The target is PTS sugar transporter subunit IIA, from Bacillota.

Target sequence: MAFIKIENLKIRSEAMDAYTALREIGKLLVDAQSVKSQYIENMISSYQEFGPYFVIAPGVAIAHAKPDESVLRDDIALMICHSPVIFNSHNDPVTLLFGLCATGSHQHMEVLMKVANLLSDTDAQKQIMAVNNVSQLYELLNDLSEETQKG

Starting binder: MEELGEEEIEELRREVRELALRENARVDPIDIRFQAQVAAEEAEEEESGDEEERRRRRRRRRRIFIAIVVAKVLVVFIASYLLDSLQ

This is the structural model for those sequences.
């Protein structure tokens, strides 16, 4: 089973401000039919009210909002930002922007652990940043995910 | 008191969400100190050359990194999960 579906992957070279980046990662989840558009507005509202709570490690954000009726199923997306995004966090700038949605099930913990394990290895982050297209990204993520599970 | 009304439930949900985000923000100083410690340890590792000690430090750093990431995301999700159980 793929770690992240290939249609949930995107690589951007153009610069984006924080709101555009949140809308772009949220759009991947909307296009995957995993959330309604309201979920994007929920993330933006949370950012405006509470700041960059989703920038969780140097260069890495996991955009998320609370589970509610706008979440249709558990899912995860990843956008590589070659022009790093500024969210005004001590972890800025962000080059790896994940999007996460959950219906409140325990399965989101497994995906979160996979992301955390993957990102705990700086060599893995370097490999991710070096891919040239979504197909390479998809295969790399699956390979790296299998290594952490076996090892 | 009997059952919570709709407005009281919505206020409780807001308060739990605000608490979760406040606790998430309290992780930031720990994260900053951790990043500084990692940078100092990496500089020392270049000079030392002791492979076993370098491997042990990397494993410790991985565990702390994972704990910080999980803590930041989990606090928001746990609060939401508990509120859903009120229905």
């Amino acid at each position: 089973m793929a770690f992240i579906k290939i249609e949930n992957l995107k690589i951007r070279s153009e610069a984006m401000d924080a709101y555009t980046a949140l809308r772009e990662i949220g759009k991947l989840l909307v296009d995957a039919q995993s959330v309604k558009s309201q979920y994007i507005e929920n993330m933006i509202s949370s950012y405006q009210e509470f700041g960059p709570y989703f920038v969780i490690a140097p260069g890495v954000a996991i955009a998320h909002a609370k589970p509610d009726e706008s979440v249709l199923r558990d899912d995860i997306a990843l956008m590589i930002c070659h022009s790093p995004v500024i969210f005004n966090s001590h972890n800025d700038p962000v080059t790896l922007l994940f999007g996460l949605c959950a219906t409140g099930s325990h399965q989101h913990m497994e995906v979160l652990m996979k992301v955390a394990n993957l990102l705990s290895d700086t060599d893995a982050q370097k490999q991710i940043m070096a891919v040239n297209n979504v197909s390479q990204l998809y295969e790399l993520l699956n390979d790296l995910s299998e290594e952490t599970q076996k090892g | 008191m009997e059952e919570l009304g709709e407005e009281e439930i919505e206020e409780l949900r807001r308060e739990v969400r605000e608490l979760a985000l406040r606790e998430n923000a309290r992780v930031d100083p720990i994260d900053i100190r951790f990043q500084a410690q990692v940078a100092a340890e990496e500089a020392e590792e270049e000079e030392s050359g002791d492979e076993e000690e370098r491997r042990r430090r990397r494993r410790r750093r991985r565990r702390i990194f994972i704990a910080i990431v999980v803590a930041k995301v989990l606090v928001v999700f746990i609060a939401s999960y508990l509120l859903d159980s009120l229905q």

Every structure and binding effect here comes from computation, not from measurement.

## Round 1: K72L and Y81R

We begin on the binder's second helix with K72L and Y81R. The starting design has no reliable placement on the target, so neither old residue has known partners. With these edits, predicted affinity falls. The variant cannot be placed either, and we cannot say which edit is responsible. We keep the starting design.

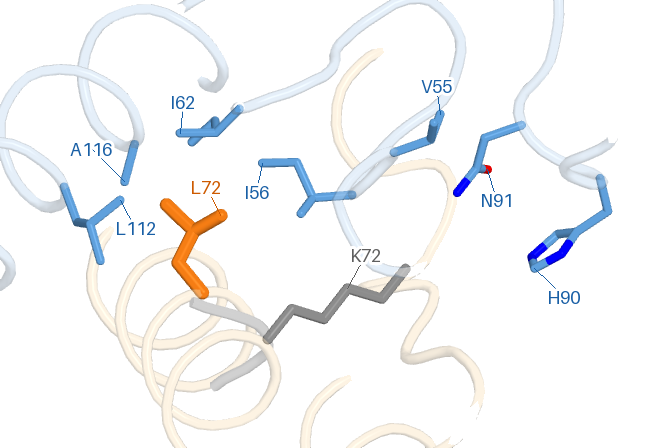
K72L near target I56 and L112, with the old side chain gray, the new one orange and target residues blue. Here and below, any dashes link polar atoms that lie close in one sampled model; a bond that most other predictions lack is treated as absent in the text.

## Round 2: L21I and V69L

Next come L21I on the first helix and V69L on the second, again with no known partners. Predicted affinity after the pair: reduced. Both positions stay hydrophobic, and without a trustworthy pose we have no structural explanation. We drop both.

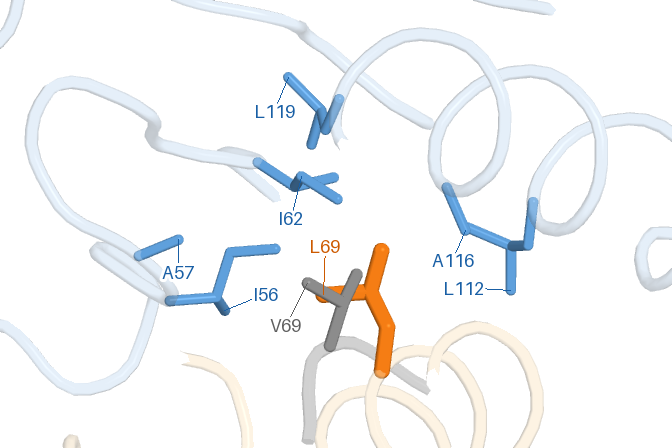
V69L near target I56, L112 and A116.

## Round 3: R62Y and F65I

R62Y and F65I move an aromatic ring along the second helix, where contacts are still undefined. Basically, they push predicted binding downward. The pose remains uncertain and the two effects cannot be separated, so we stay with the start.

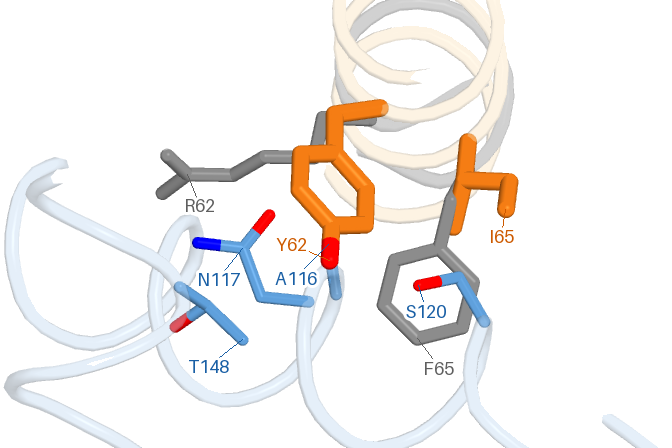
R62Y and F65I near target A116, N117 and S120, with the old binder laid onto the new pose.

## Round 4: F65L

Now F65, still without assigned partners, changes alone. The binder takes F65L, and its computed affinity falls. Leucine may be a poor substitute for the ring, but there is no dependable pose to check. F65 stays.

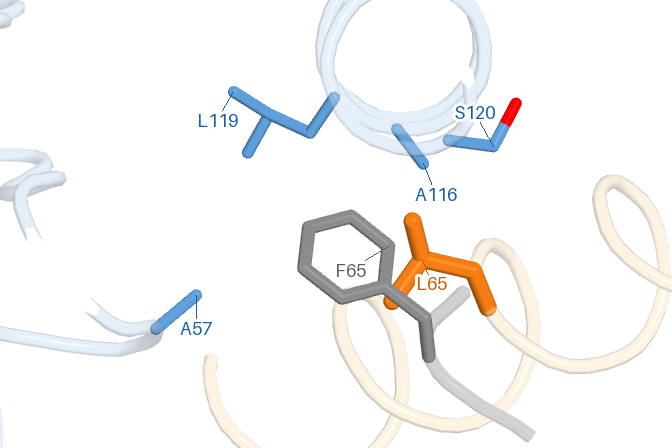
F65L near target A57, A116 and S120.

## Round 5: R58K

R58K exchanges one positive side chain for another on the second helix, where the arginine has no established contacts. Predicted affinity after R58K: greatly improved. We now have a credible pose, yet the lysine only grazes target D121, which hardly explains so large a change. This becomes the best design so far.

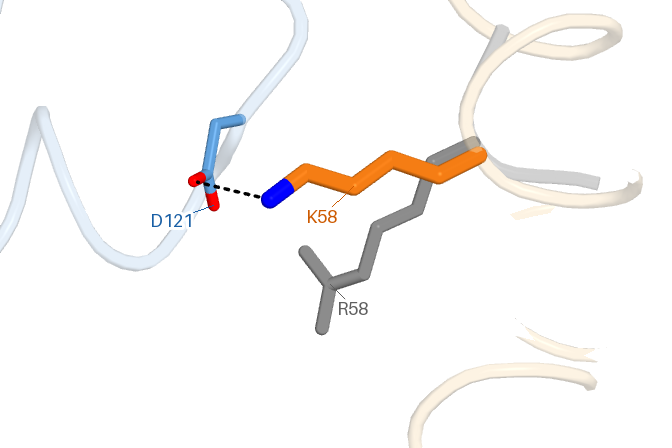
R58K beside target D121, with the old binder laid onto the new pose.

## Round 6: L21H and R54K

Here we make L21H and R54K. Binder L21, on the first helix, rests against target F50, while R54, on the second, has no lasting contact.

Together, they push predicted binding upward. H21 keeps the F50 contact and adds a hydrogen bond to the backbone of target E49, while K54 stays unengaged. Elsewhere, binder V70 shifts from target M109 to M113, and binder V73 and F77 pick up M109. Histidine's ability to both pack and hydrogen-bond plausibly helps, though neither edit is tested alone. Both carry forward.

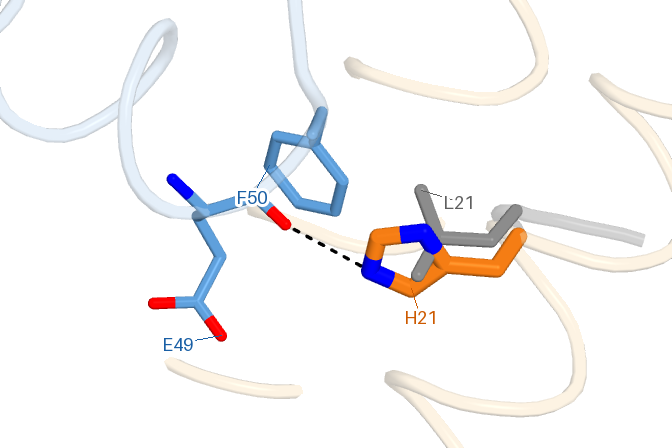
L21H beside target E49 and F50.

## Round 7: N24L

N24L sits about a turn further along the first helix, where the asparagine only brushes target F50. With this edit, predicted affinity rises sharply.

The leucine packs against F50, and a hydrophobic side chain probably covers that ring better than a polar amide does. Binder H21 gains a further hydrogen bond to target E49, and binder K72 gains one to the backbone of target Y53. Binder S80 and L83 let go of target F50 and E49, respectively. This is now the best design so far.

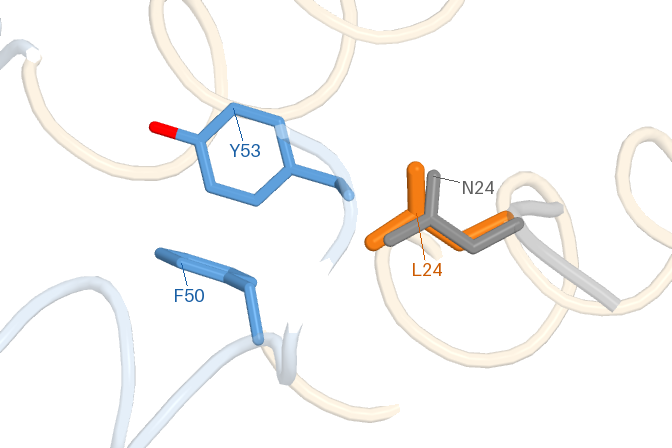
N24L beside target F50 and Y53.

## Round 8: Q35N and R62K

Consider Q35N with R62K. Binder Q35 lies against target P58, while binder R62 hydrogen-bonds to target N117 and packs against it and S120. Predicted affinity after both: essentially unchanged. The similar replacements preserve those contacts, and N35 adds a hydrogen bond to target N91 with no evident net benefit. We keep neither.

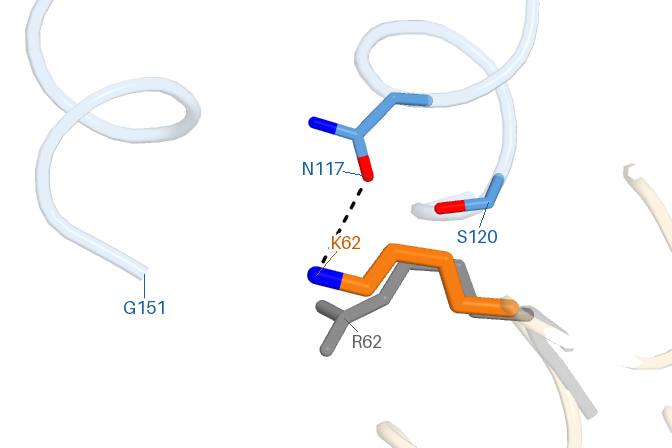
R62K near target N117 and S120.

## Round 9: E46A

E46A removes a charge from the first helix, at a residue with no persistent target contact. Basically, predicted binding goes nowhere. Alanine makes no contact either, so the position probably matters little to the interface. E46 stays.

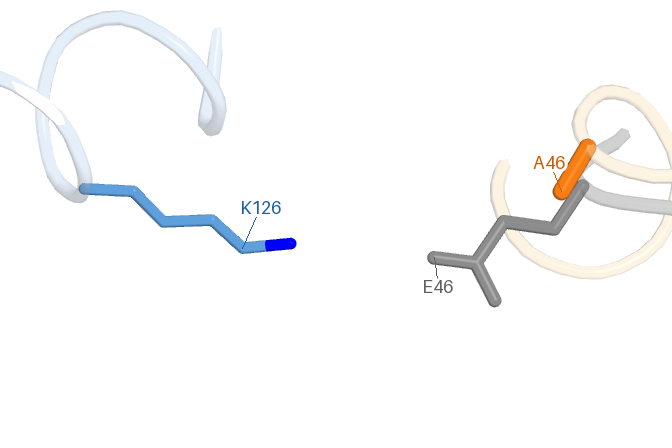
E46A with target K126.

## Round 10: R17K

R17K alters a first-helix residue that packs against target E49 and forms a salt bridge with it. With lysine there, expected affinity holds about steady. Both interactions survive, suggesting that either positive side chain serves. A salt bridge also appears between binder K58 and target D121, but we retain R17.

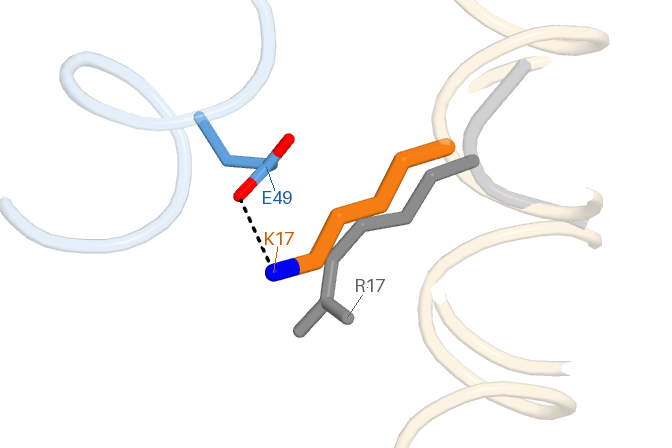
R17K beside target E49.

## Round 11: F77Y

F77Y adds a hydroxyl to a second-helix ring nestled among target H64, A65, K66, P67 and H108. Predicted affinity after F77Y: reduced.

Tyrosine keeps those neighbors and even hydrogen-bonds to H108 and the A65 backbone, while binder I66 loses target N117. Perhaps the new bonds do not repay the cost of stripping water from the hydroxyl and fitting it in. We keep F77.

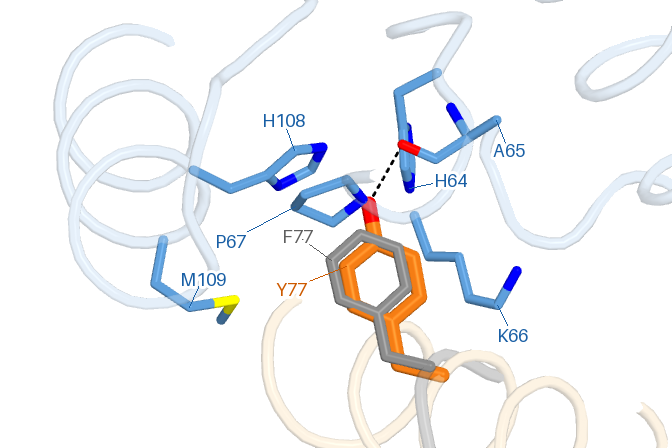
F77Y among target H64, A65, K66, P67 and H108.

## Round 12: F65M

Back to binder position 65, with F65M. The ring now lies against target I56, A57, A116 and S120. Basically, the edit leaves predicted binding about where it is. Methionine retains only A116 and S120, so the ring seems dispensable here. Its flexibility may suit the site better than branched leucine, although we tried leucine in an earlier background. F65 remains.

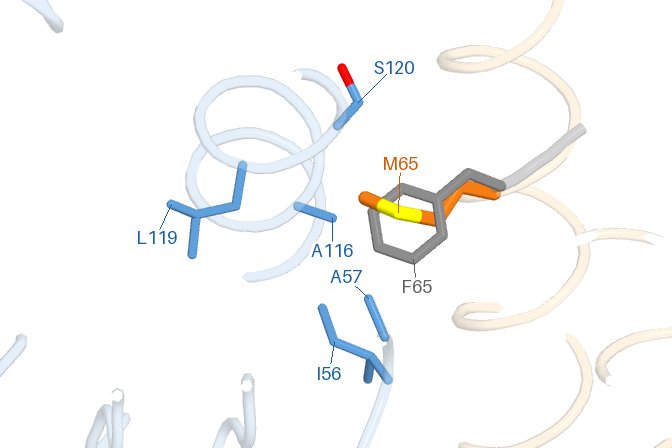
F65M near target I56, A57, A116 and S120.

## Round 13: A20K and Y81V

Now we pair A20K with Y81V. Binder A20 sits against target F50. Binder Y81 packs on target K66 and hydrogen-bonds to target S105 and the P67 backbone. With these edits, predicted affinity falls steeply.

K20 still touches F50 and bonds to its backbone, but V81 has no stable contact. The gains of round 7 at binder H21, L24 and K72 also disappear. Crowding at F50, loss of the tyrosine's reach, or both could be responsible. We discard the pair.

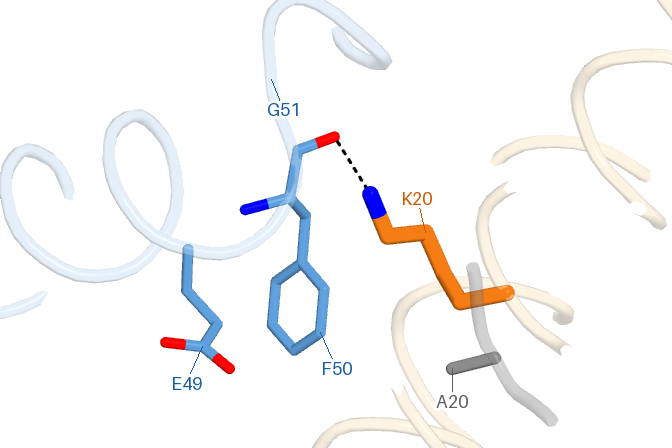
A20K near target E49, F50 and G51.

## Round 14: I66L

I66L reshapes a second-helix side chain that touches target M113 and N117. Computed affinity after I66L: about the same. Leucine contacts target A116 instead, so this patch apparently accepts either hydrophobic shape. We stay with I66.

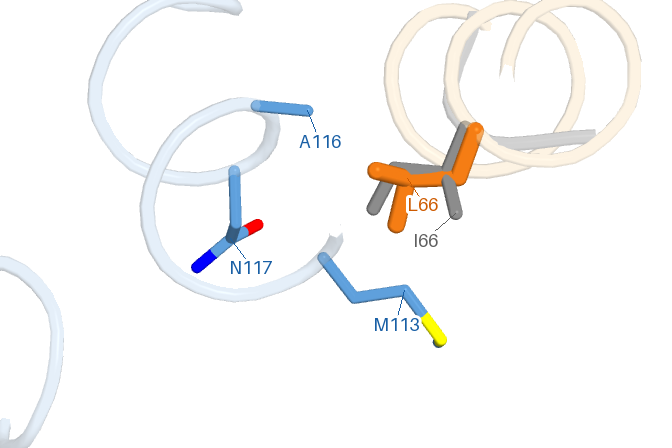
I66L near target M113, A116 and N117.

## Round 15: D28L

D28L replaces an acidic first-helix residue lying against target H90. Basically, it moves predicted binding neither way. Leucine also packs on H90, while binder D31 loses its hydrogen bond to target N91. The charge at binder position 28 seems unnecessary, but a hydrophobic replacement brings no net gain. D28 stays.

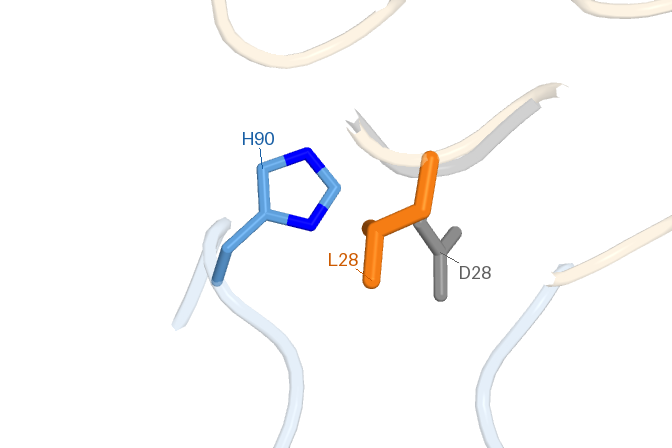
D28L beside target H90.

## Round 16: F77D

F77D puts a short acid in place of the ring that contacts target H64 through P67 and H108. With this edit, modelled affinity falls. Aspartate hydrogen-bonds to H108 but packs only against K66. Taken with tyrosine, this suggests that the site values nonpolar packing over added hydrogen bonds. F77 stays again.

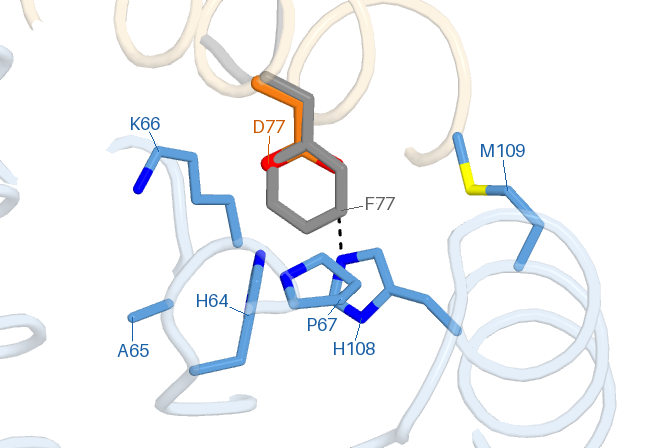
F77D among target H64, K66, P67 and H108.

## Round 17: K72Y

K72Y changes the second-helix lysine that hydrogen-bonds to the backbone of target Y53. Predicted affinity after K72Y: greatly reduced. The variant can no longer be placed reliably. A slender, flexible amine probably reaches that backbone in a way a bulky ring cannot, though we cannot confirm it. We keep K72.

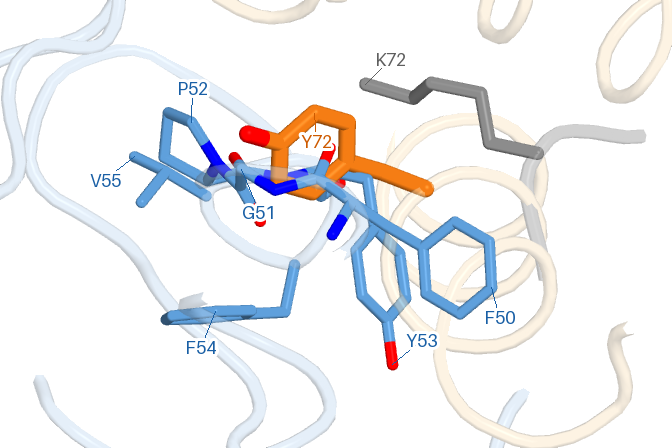
K72Y near target F50, Y53 and V55, with the variant laid onto the earlier design's pose.

## Round 18: E42H and S80M

Take E42H with S80M. Binder E42 packs against target T122 and hydrogen-bonds to it, while binder S80 touches target K66. Together, the edits push predicted binding downward.

H42 keeps the packing but loses the bond, and M80 adds contact with target F50. Binder V70 loses target M113, and binder K72 loses its bond to target Y53. The lost bonds may outweigh the extra packing, but we cannot single out either edit. Neither is kept.

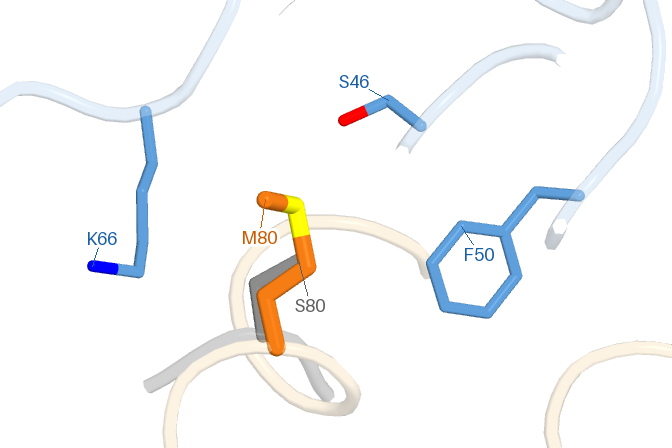
S80M near target S46, F50 and K66.

## Round 19: K58F

K58F puts a ring where the binder's lysine lightly touches target D121. With it, predicted affinity holds roughly steady. Phenylalanine packs against target S120 and D121, so a positive charge appears unnecessary. The gain in round 5 may owe more to removing arginine than to adding lysine. We keep K58.

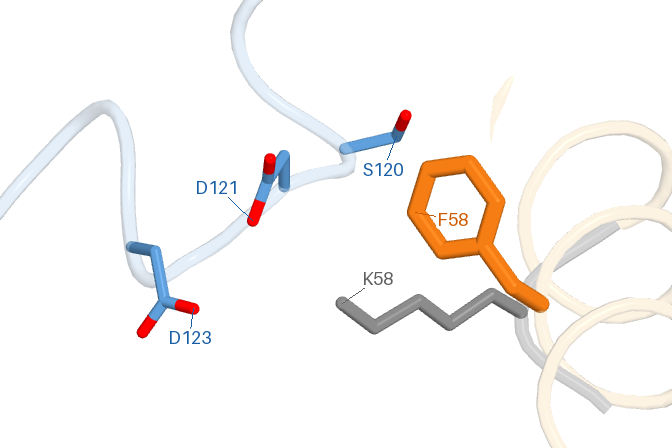
K58F near target S120 and D121.

## What this target wants

The best design overall comes from round 7. It carries L21H, N24L, R54K and R58K, and is predicted to bind far better than the start, with a confidently modelled interface.

Final binder: MEELGEEEIEELRREVRELAHRELARVDPIDIRFQAQVAAEEAEEEESGDEEEKRRRKRRRRRIFIAIVVAKVLVVFIASYLLDSLQ

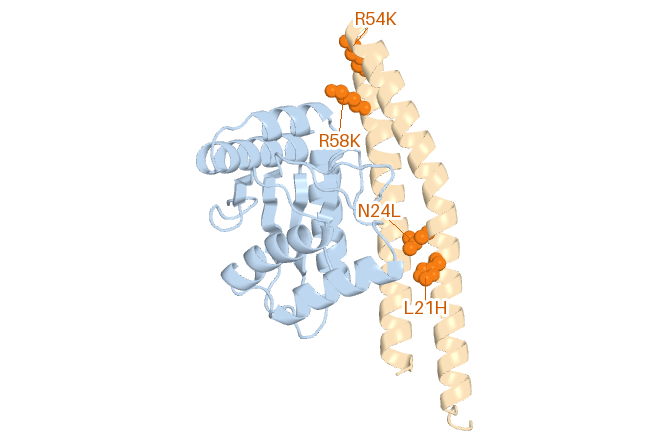
The final complex, with the target pale blue, the binder pale orange and side chains that differ from the start as orange spheres.

On the first helix, the predictions favor surrounding target F50 with a small A20, a histidine at 21 and a leucine at 24, with arginine or lysine at 17 facing target E49. On the second, they favor hydrophobic side chains at 65, 66, 69, 70, 73 and 74 against the target surface around I56, M109, L112, M113 and A116. They also favor lysine at 72 for the target's Y53 backbone and phenylalanine at 77 beside its H64–P67 loop and H108. Binder Y81 and E42 supply hydrogen bonds that look worth keeping, though each changes only in a paired edit.

Binder positions 28 and 46 appear tolerant, and 58 accepts lysine or phenylalanine. The predictions argue against arginine at 58, tyrosine at 72, polar groups at 77 and, less certainly, larger side chains at 20 and 80.